# Tuning a minibinder against a DUF3303 protein

The target is a DUF3303 domain-containing protein from the TACK group, possibly one domain of it: MRYVLITKPYGDPSRDEVVKAMGIAKRIVENPESAVPNAKLLFAYAGKAKPEFYTAWEASDPEGLAEEFLKFTPLGFHTELLPVESLDEWLARFI

The starting binder has 92 residues: SLLTIEQLVEKAKEYLEENPIPADSISVAALMDKVLHGQRRDLKSKGEYEPPTLEEIDNGNYLGLTKKQFKELKKAFRKVVKERKAELAKEQ

Co-folded model of the target and the binder:
Amino acid sequence: MRYVLITKPYGDPSRDEVVKAMGIAKRIVENPESAVPNAKLLFAYAGKAKPEFYTAWEASDPEGLAEEFLKFTPLGFHTELLPVESLDEWLARFI
Amino acid sequence: SLLTIEQLVEKAKEYLEENPIPADSISVAALMDKVLHGQRRDLKSKGEYEPPTLEEIDNGNYLGLTKKQFKELKKAFRKVVKERKAELAKEQ
Repeated sequence: MRYVLITKPYGDPSRDEVVKAMGIAKRIVENPESAVPNAKLLFAYAGKAKPEFYTAWEASDPEGLAEEFLKFTPLGFHTELLPVESLDEWLARFI
Repeated sequence: SLLTIEQLVEKAKEYLEENPIPADSISVAALMDKVLHGQRRDLKSKGEYEPPTLEEIDNGNYLGLTKKQFKELKKAFRKVVKERKAELAKEQ
């Protein structure tokens, strides 16, 4: 199953908190299998205007995936987990 | 911490009652995120908040919670979710 995780500021994180959140994001991008065990990183993008980022994963355990992203919570970031499919898959259901 | 684990659990139950969520969509991590943001806000309002280090985050020792308390909180929230899903199943 595929999931998109949206991680964005919540409660006005300080610059120090943002820098630490970027450190966690760096671990995810550089060593995704170590950072999030039992999940495969599909893509990672950052917003250019705000310290927001979007990761997509192939995972069988969405709760375990979401739990790994609780590391952002004390830094003033909220993470939402969205079940997703490719646009091609979505369109195929309506043909 | 400002709130006990029991009080944090009660906040999680209140959230679930106020926000109808389908049983297959209820998440322990989502509840913990909601409640822990409240804890961060409360610590900041009292001047007691300090951003954790990455090591503290990795060890689950932040927001006024020890590593042991953080594990206890996760376990308590798993129970809350399990009980809520059971309640919803009975309503069908």

The site spans target helices bearing Glu17, Lys20, Glu63 and Glu67, strands around His78, and loops bearing Tyr10 and Pro74. Every structure and effect described here is computed, and none is measured. Each variant is built on, and compared with, the best design so far, called the incumbent.

## The binder's helices

Does K74R give the binder better affinity than the starting design?

Prediction: No, about equal affinity, so Lys74 stays. In binder helix 4, the lysine only grazes target Glu67, whereas arginine forms a salt bridge with it. Binder Arg78 loses its own bridge to that glutamate, so one charge pair may simply replace another.

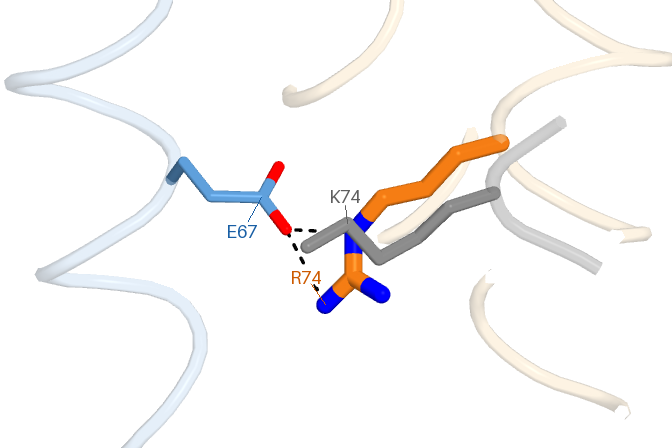
K74R beside target Glu67, with the old side chain gray, the new one orange and target residues blue. Dashes in these pictures mark polar contacts in a single prediction; a bond that most other predictions lack is treated as absent in the text.

Is H37Q likely to hurt the interaction?

Prediction: No, it should help, and it becomes the incumbent. In binder helix 2, histidine lies against target Tyr10, Thr73, Gly76 and Phe77, hydrogen bonding to the last one's backbone. Glutamine rests on target Tyr10 and His78, while binder Arg40 and Lys44 gain backbone hydrogen bonds to target Tyr10 and Gly11. The flexible amide may let its neighbours settle against that loop.

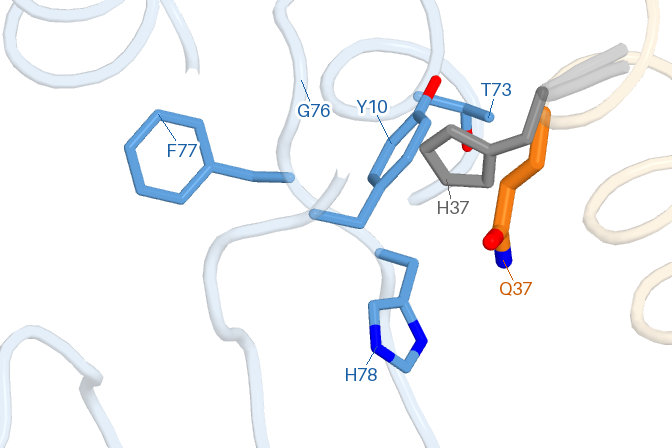
H37Q with target Tyr10, Thr73, Gly76, Phe77 and His78.

Does the I57E variant enhance binding?

Prediction: No, it greatly reduces binding and is dropped. Ile57, in binder helix 3, nestles against target Ile24, Lys71 and Leu75. Glutamate trades these contacts for a salt bridge to target Arg27, probably poor compensation for leaving a greasy patch uncovered.

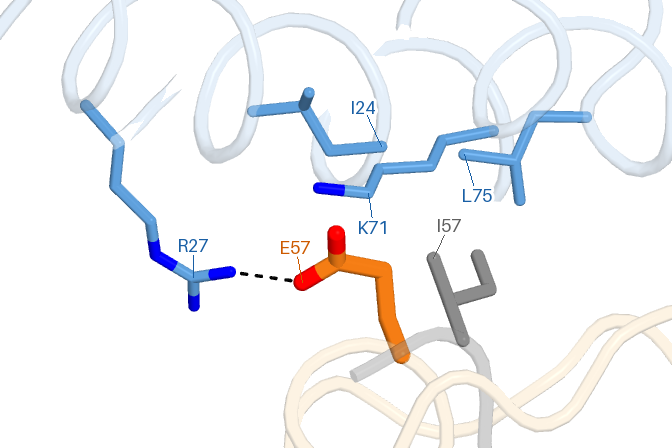
I57E with target Ile24, Arg27, Lys71 and Leu75.

True or false: compared with the incumbent, R40Y changes binding very little.

Prediction: False; binding improves, and Tyr40 is carried forward. In binder helix 2, arginine pairs with target Glu17 and hydrogen bonds to the backbone of target Tyr10 and Gly11. Tyrosine hydrogen bonds to Glu17, keeps the packing against target Tyr10, Pro74 and Gly76, and adds Leu75. A ring with a polar tip seems to suit this mixed surface.

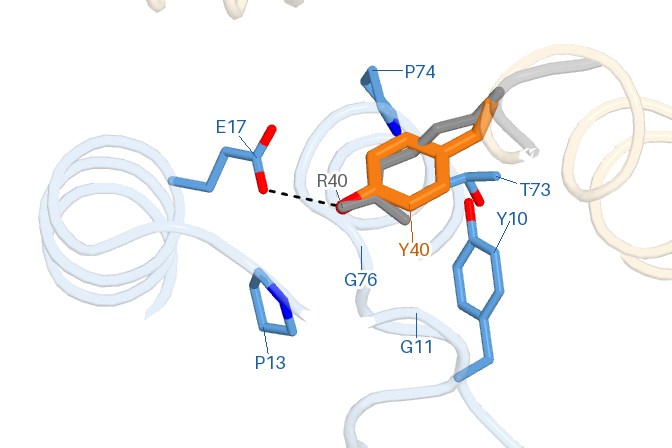
R40Y with target Tyr10, Gly11, Glu17, Pro74 and Gly76.

## The target's strands and Tyr10 loop

Does S25H/A30M make this a weaker binder?

Prediction: No, a stronger one, and both mutations join the incumbent. Ser25, in a binder loop, has no lasting contact, while histidine reaches target Pro83. In helix 2, Ala30 hardly meets target Ala66, while methionine lies across Ala66, Thr79 and Leu81. Binder Lys34 also gains a salt bridge to target Glu80. Wider coverage of the strands may explain the gain, but neither mutation can be credited alone.

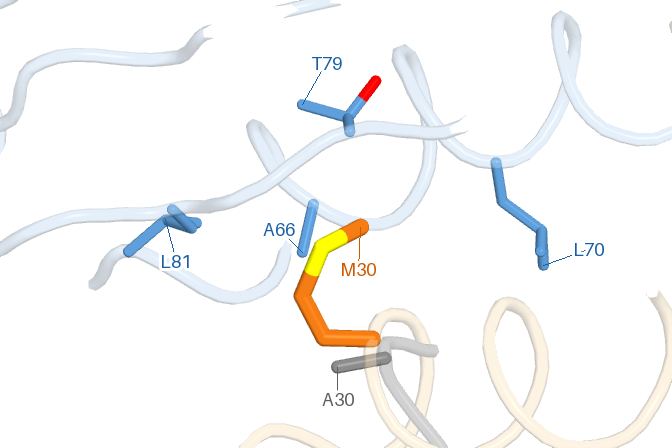
A30M with target Ala66, Leu70, Thr79 and Leu81.

Does the reversal Y40R give better affinity than the incumbent has?

Prediction: No, about equal affinity, and Tyr40 stays. Arginine recovers its backbone hydrogen bonds and its bridge to target Glu17, but gives up target Leu75. Tyrosine's earlier advantage therefore looks dependent on the surrounding design, and the contacts do not show why.

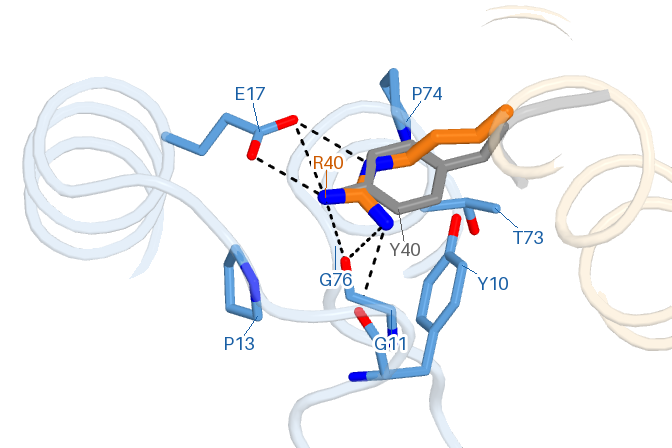
Y40R with target Tyr10, Gly11, Glu17, Pro74 and Gly76.

Is M30Q likely to hurt the interaction?

Prediction: No, the interaction probably stays the same, so Met30 remains. Glutamine still touches target Leu81 and replaces methionine's other packing with hydrogen bonds to the backbone of target Thr79 and Leu81. A long side chain can apparently use this strand through either polar or nonpolar contacts.

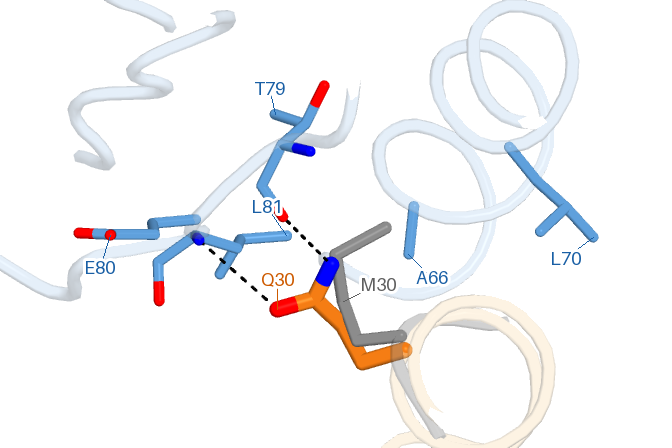
M30Q with target Ala66, Thr79 and Leu81.

Does the R41H variant enhance binding?

Prediction: No, binding is essentially unaltered, and Arg41 is retained. Both side chains lean from binder helix 2 onto target Tyr10, suggesting that either flat group can serve against the aromatic ring.

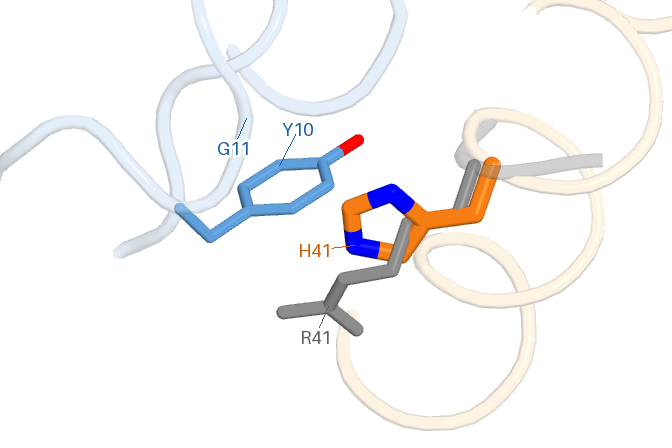
R41H with target Tyr10 and Gly11.

True or false: Q37D changes binding very little.

Prediction: False; binding deteriorates, and Gln37 stays. In the incumbent, glutamine also hydrogen bonds to target His78. Aspartate still touches target Tyr10 and His78 but loses that bond, perhaps because it is shorter; its negative charge may also be unwelcome.

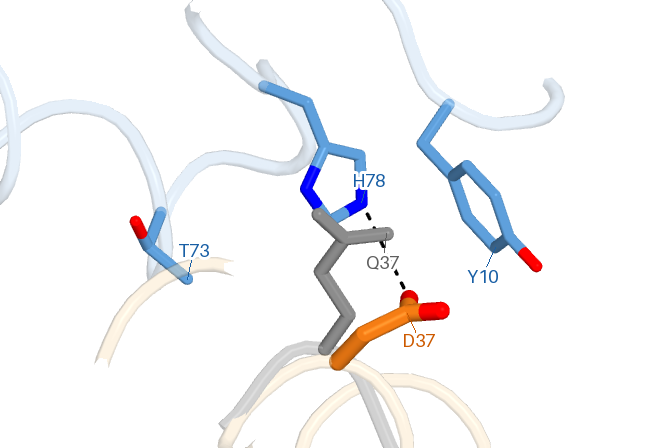
Q37D with target Tyr10, Thr73 and His78.

Does Q37N/Y62L make this a weaker binder?

Prediction: Yes, much weaker, and the pair is discarded. Asparagine keeps target Tyr10 but loses His78 altogether. In a binder loop, Leu62 touches target Pro74 as tyrosine did. The result fits a need for glutamine's reach, although losing the aromatic ring could also contribute.

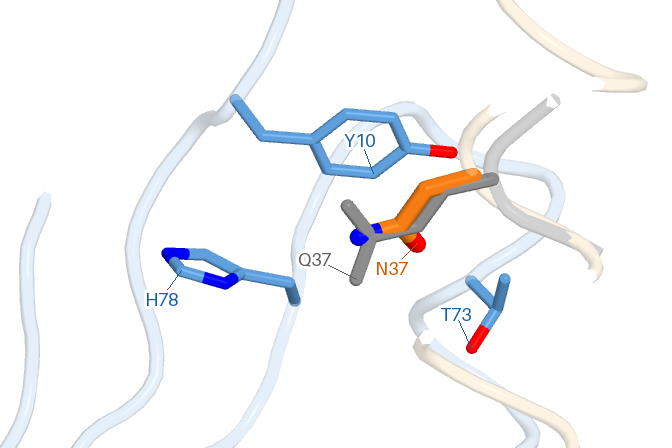
Q37N with target Tyr10, Thr73 and His78.

## The target's helices and adjoining loops

Does K44E give better affinity than the incumbent has?

Prediction: No, poorer affinity, so Lys44 stays. From binder helix 2, lysine bridges to target Glu17 and hydrogen bonds to the backbone of target Asp12. Glutamate loses both links and puts a negative charge near Glu17, where repulsion is likely.

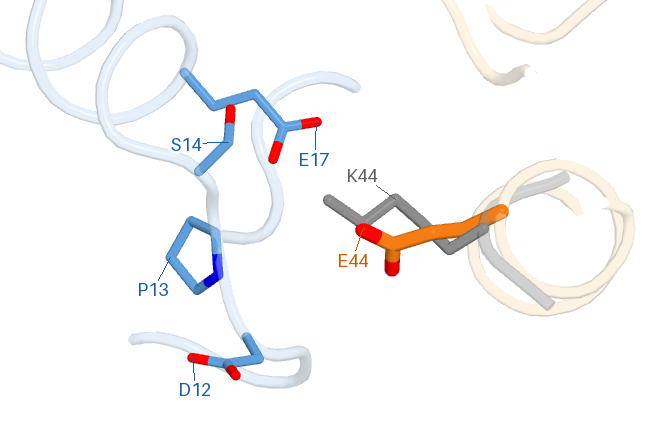
K44E with target Asp12, Pro13, Ser14 and Glu17.

Is P52W/L54W likely to hurt the interaction?

Prediction: Yes, it likely hurts a great deal, and neither mutation is kept. Trp52, in a binder loop, preserves proline's contacts with target Lys20 and Pro74. Trp54, in helix 3, adds target Gly23 and Arg27 to leucine's Lys20 and Ile24. Yet distant binder residues His25 and Ser27 lose their contacts. The added bulk may shift the binder, though the two mutations cannot be separated.

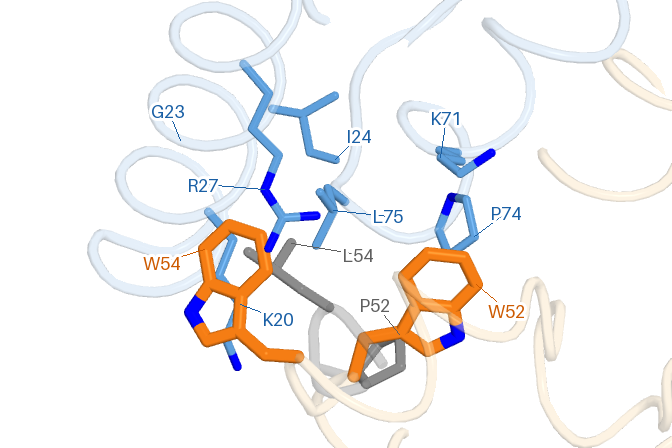
P52W/L54W with target Lys20, Gly23, Ile24, Arg27 and Pro74.

Does the A29V variant enhance binding?

Prediction: No, it reduces binding, and Ala29 remains. In binder helix 2, alanine sits against target Ala66, Glu67 and Leu70, its backbone hydrogen bonding to target Glu63. Valine keeps all this, but binder Asp33 and Lys34 lose contact with target His78 and Glu80. Even modest extra bulk may nudge the helix off the strand.

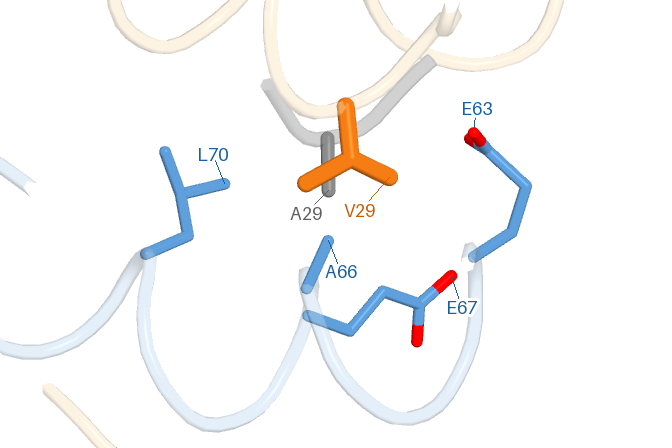
A29V with target Glu63, Ala66, Glu67 and Leu70.

True or false: A29W changes binding very little.

Prediction: False; binding deteriorates, and alanine again stays. Tryptophan reaches target Leu81 but leaves Glu67 and Leu70, and binder residues 27 to 29 lose their hydrogen bonds to target Glu63. As with valine, the space appears too tight.

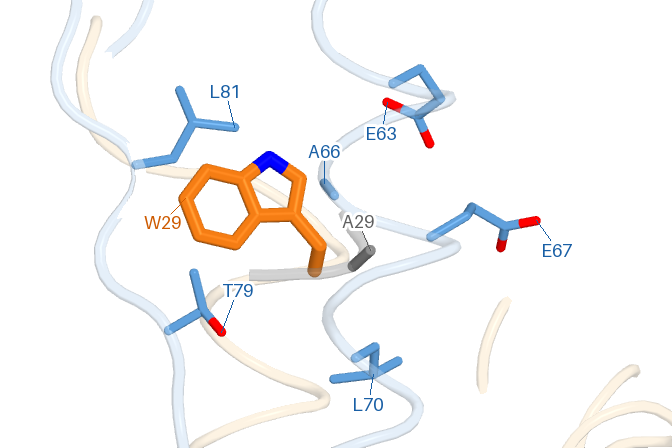
A29W with target Glu63, Ala66, Glu67, Leu70 and Leu81.

Does P51E make this a weaker binder?

Prediction: No, binding is about unchanged, and Pro51 is retained. This binder loop proline rests on target Glu17, with a backbone hydrogen bond to target Lys20. Glutamate forms a salt bridge to Lys20 but approaches target Asp16 and Glu17, so attraction and repulsion may cancel.

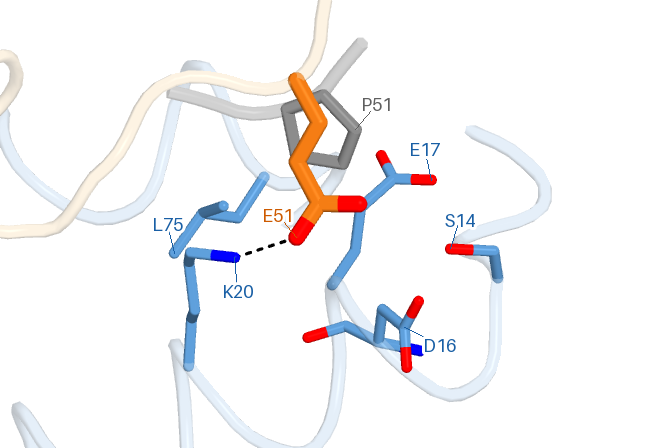
P51E with target Asp16, Glu17 and Lys20.

Does Y40F/F70M give better affinity than the incumbent has?

Prediction: No, poorer affinity, and the incumbent stands. Lacking the hydroxyl, Phe40 touches target Tyr10, Thr73 and Pro74 but loses Glu17, Leu75 and Gly76. In binder helix 4, Phe70 only brushes target Leu70, and methionine makes no lasting contact. Tyrosine and arginine both engage Glu17, so that lost link is a plausible cause, though F70M may share responsibility.

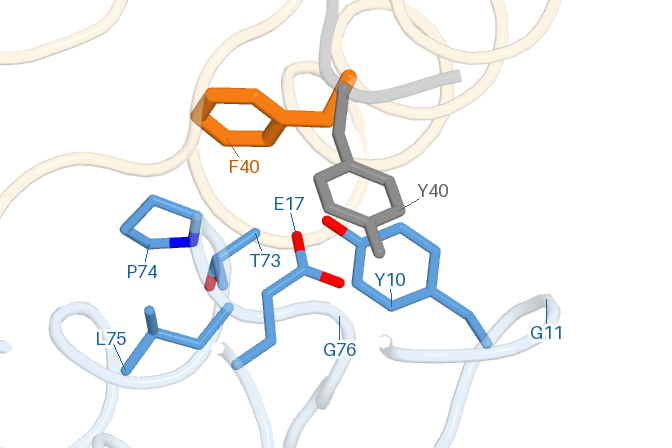
Y40F with target Tyr10, Glu17, Thr73, Pro74, Leu75 and Gly76.

## What this target wants

The best design carries S25H/A30M/H37Q/R40Y and is predicted to bind far better than the start, with a confidently modelled interface: SLLTIEQLVEKAKEYLEENPIPADHISVAMLMDKVLQGQYRDLKSKGEYEPPTLEEIDNGNYLGLTKKQFKELKKAFRKVVKERKAELAKEQ

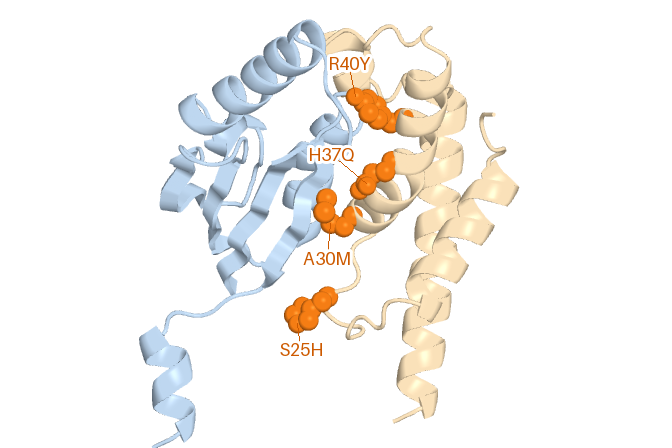
The final complex, with the target pale blue, the binder pale orange and side chains that differ from the start as orange spheres.

The predictions favor an interface carried largely by binder helix 2. They prefer a small alanine at 29 against the target helix, and glutamine at 37 reaching target Tyr10 and His78. Position 40 suits tyrosine or arginine, which can both pack and bond to target Glu17, while 44 favors lysine beside that same acid. In helix 3, hydrophobic Ile57 covers target Ile24 and Leu75.

His25 with a long side chain at 30, methionine or glutamine, extends the modelled interface onto the strands. Binder positions 41, 51 and 74 tolerate the substitutions tried.

The predictions discourage extra bulk at 29, acidic residues at 37, 44 and 57, and paired tryptophans at 52 and 54. Q37N/Y62L and Y40F/F70M are also disfavored, though only as pairs.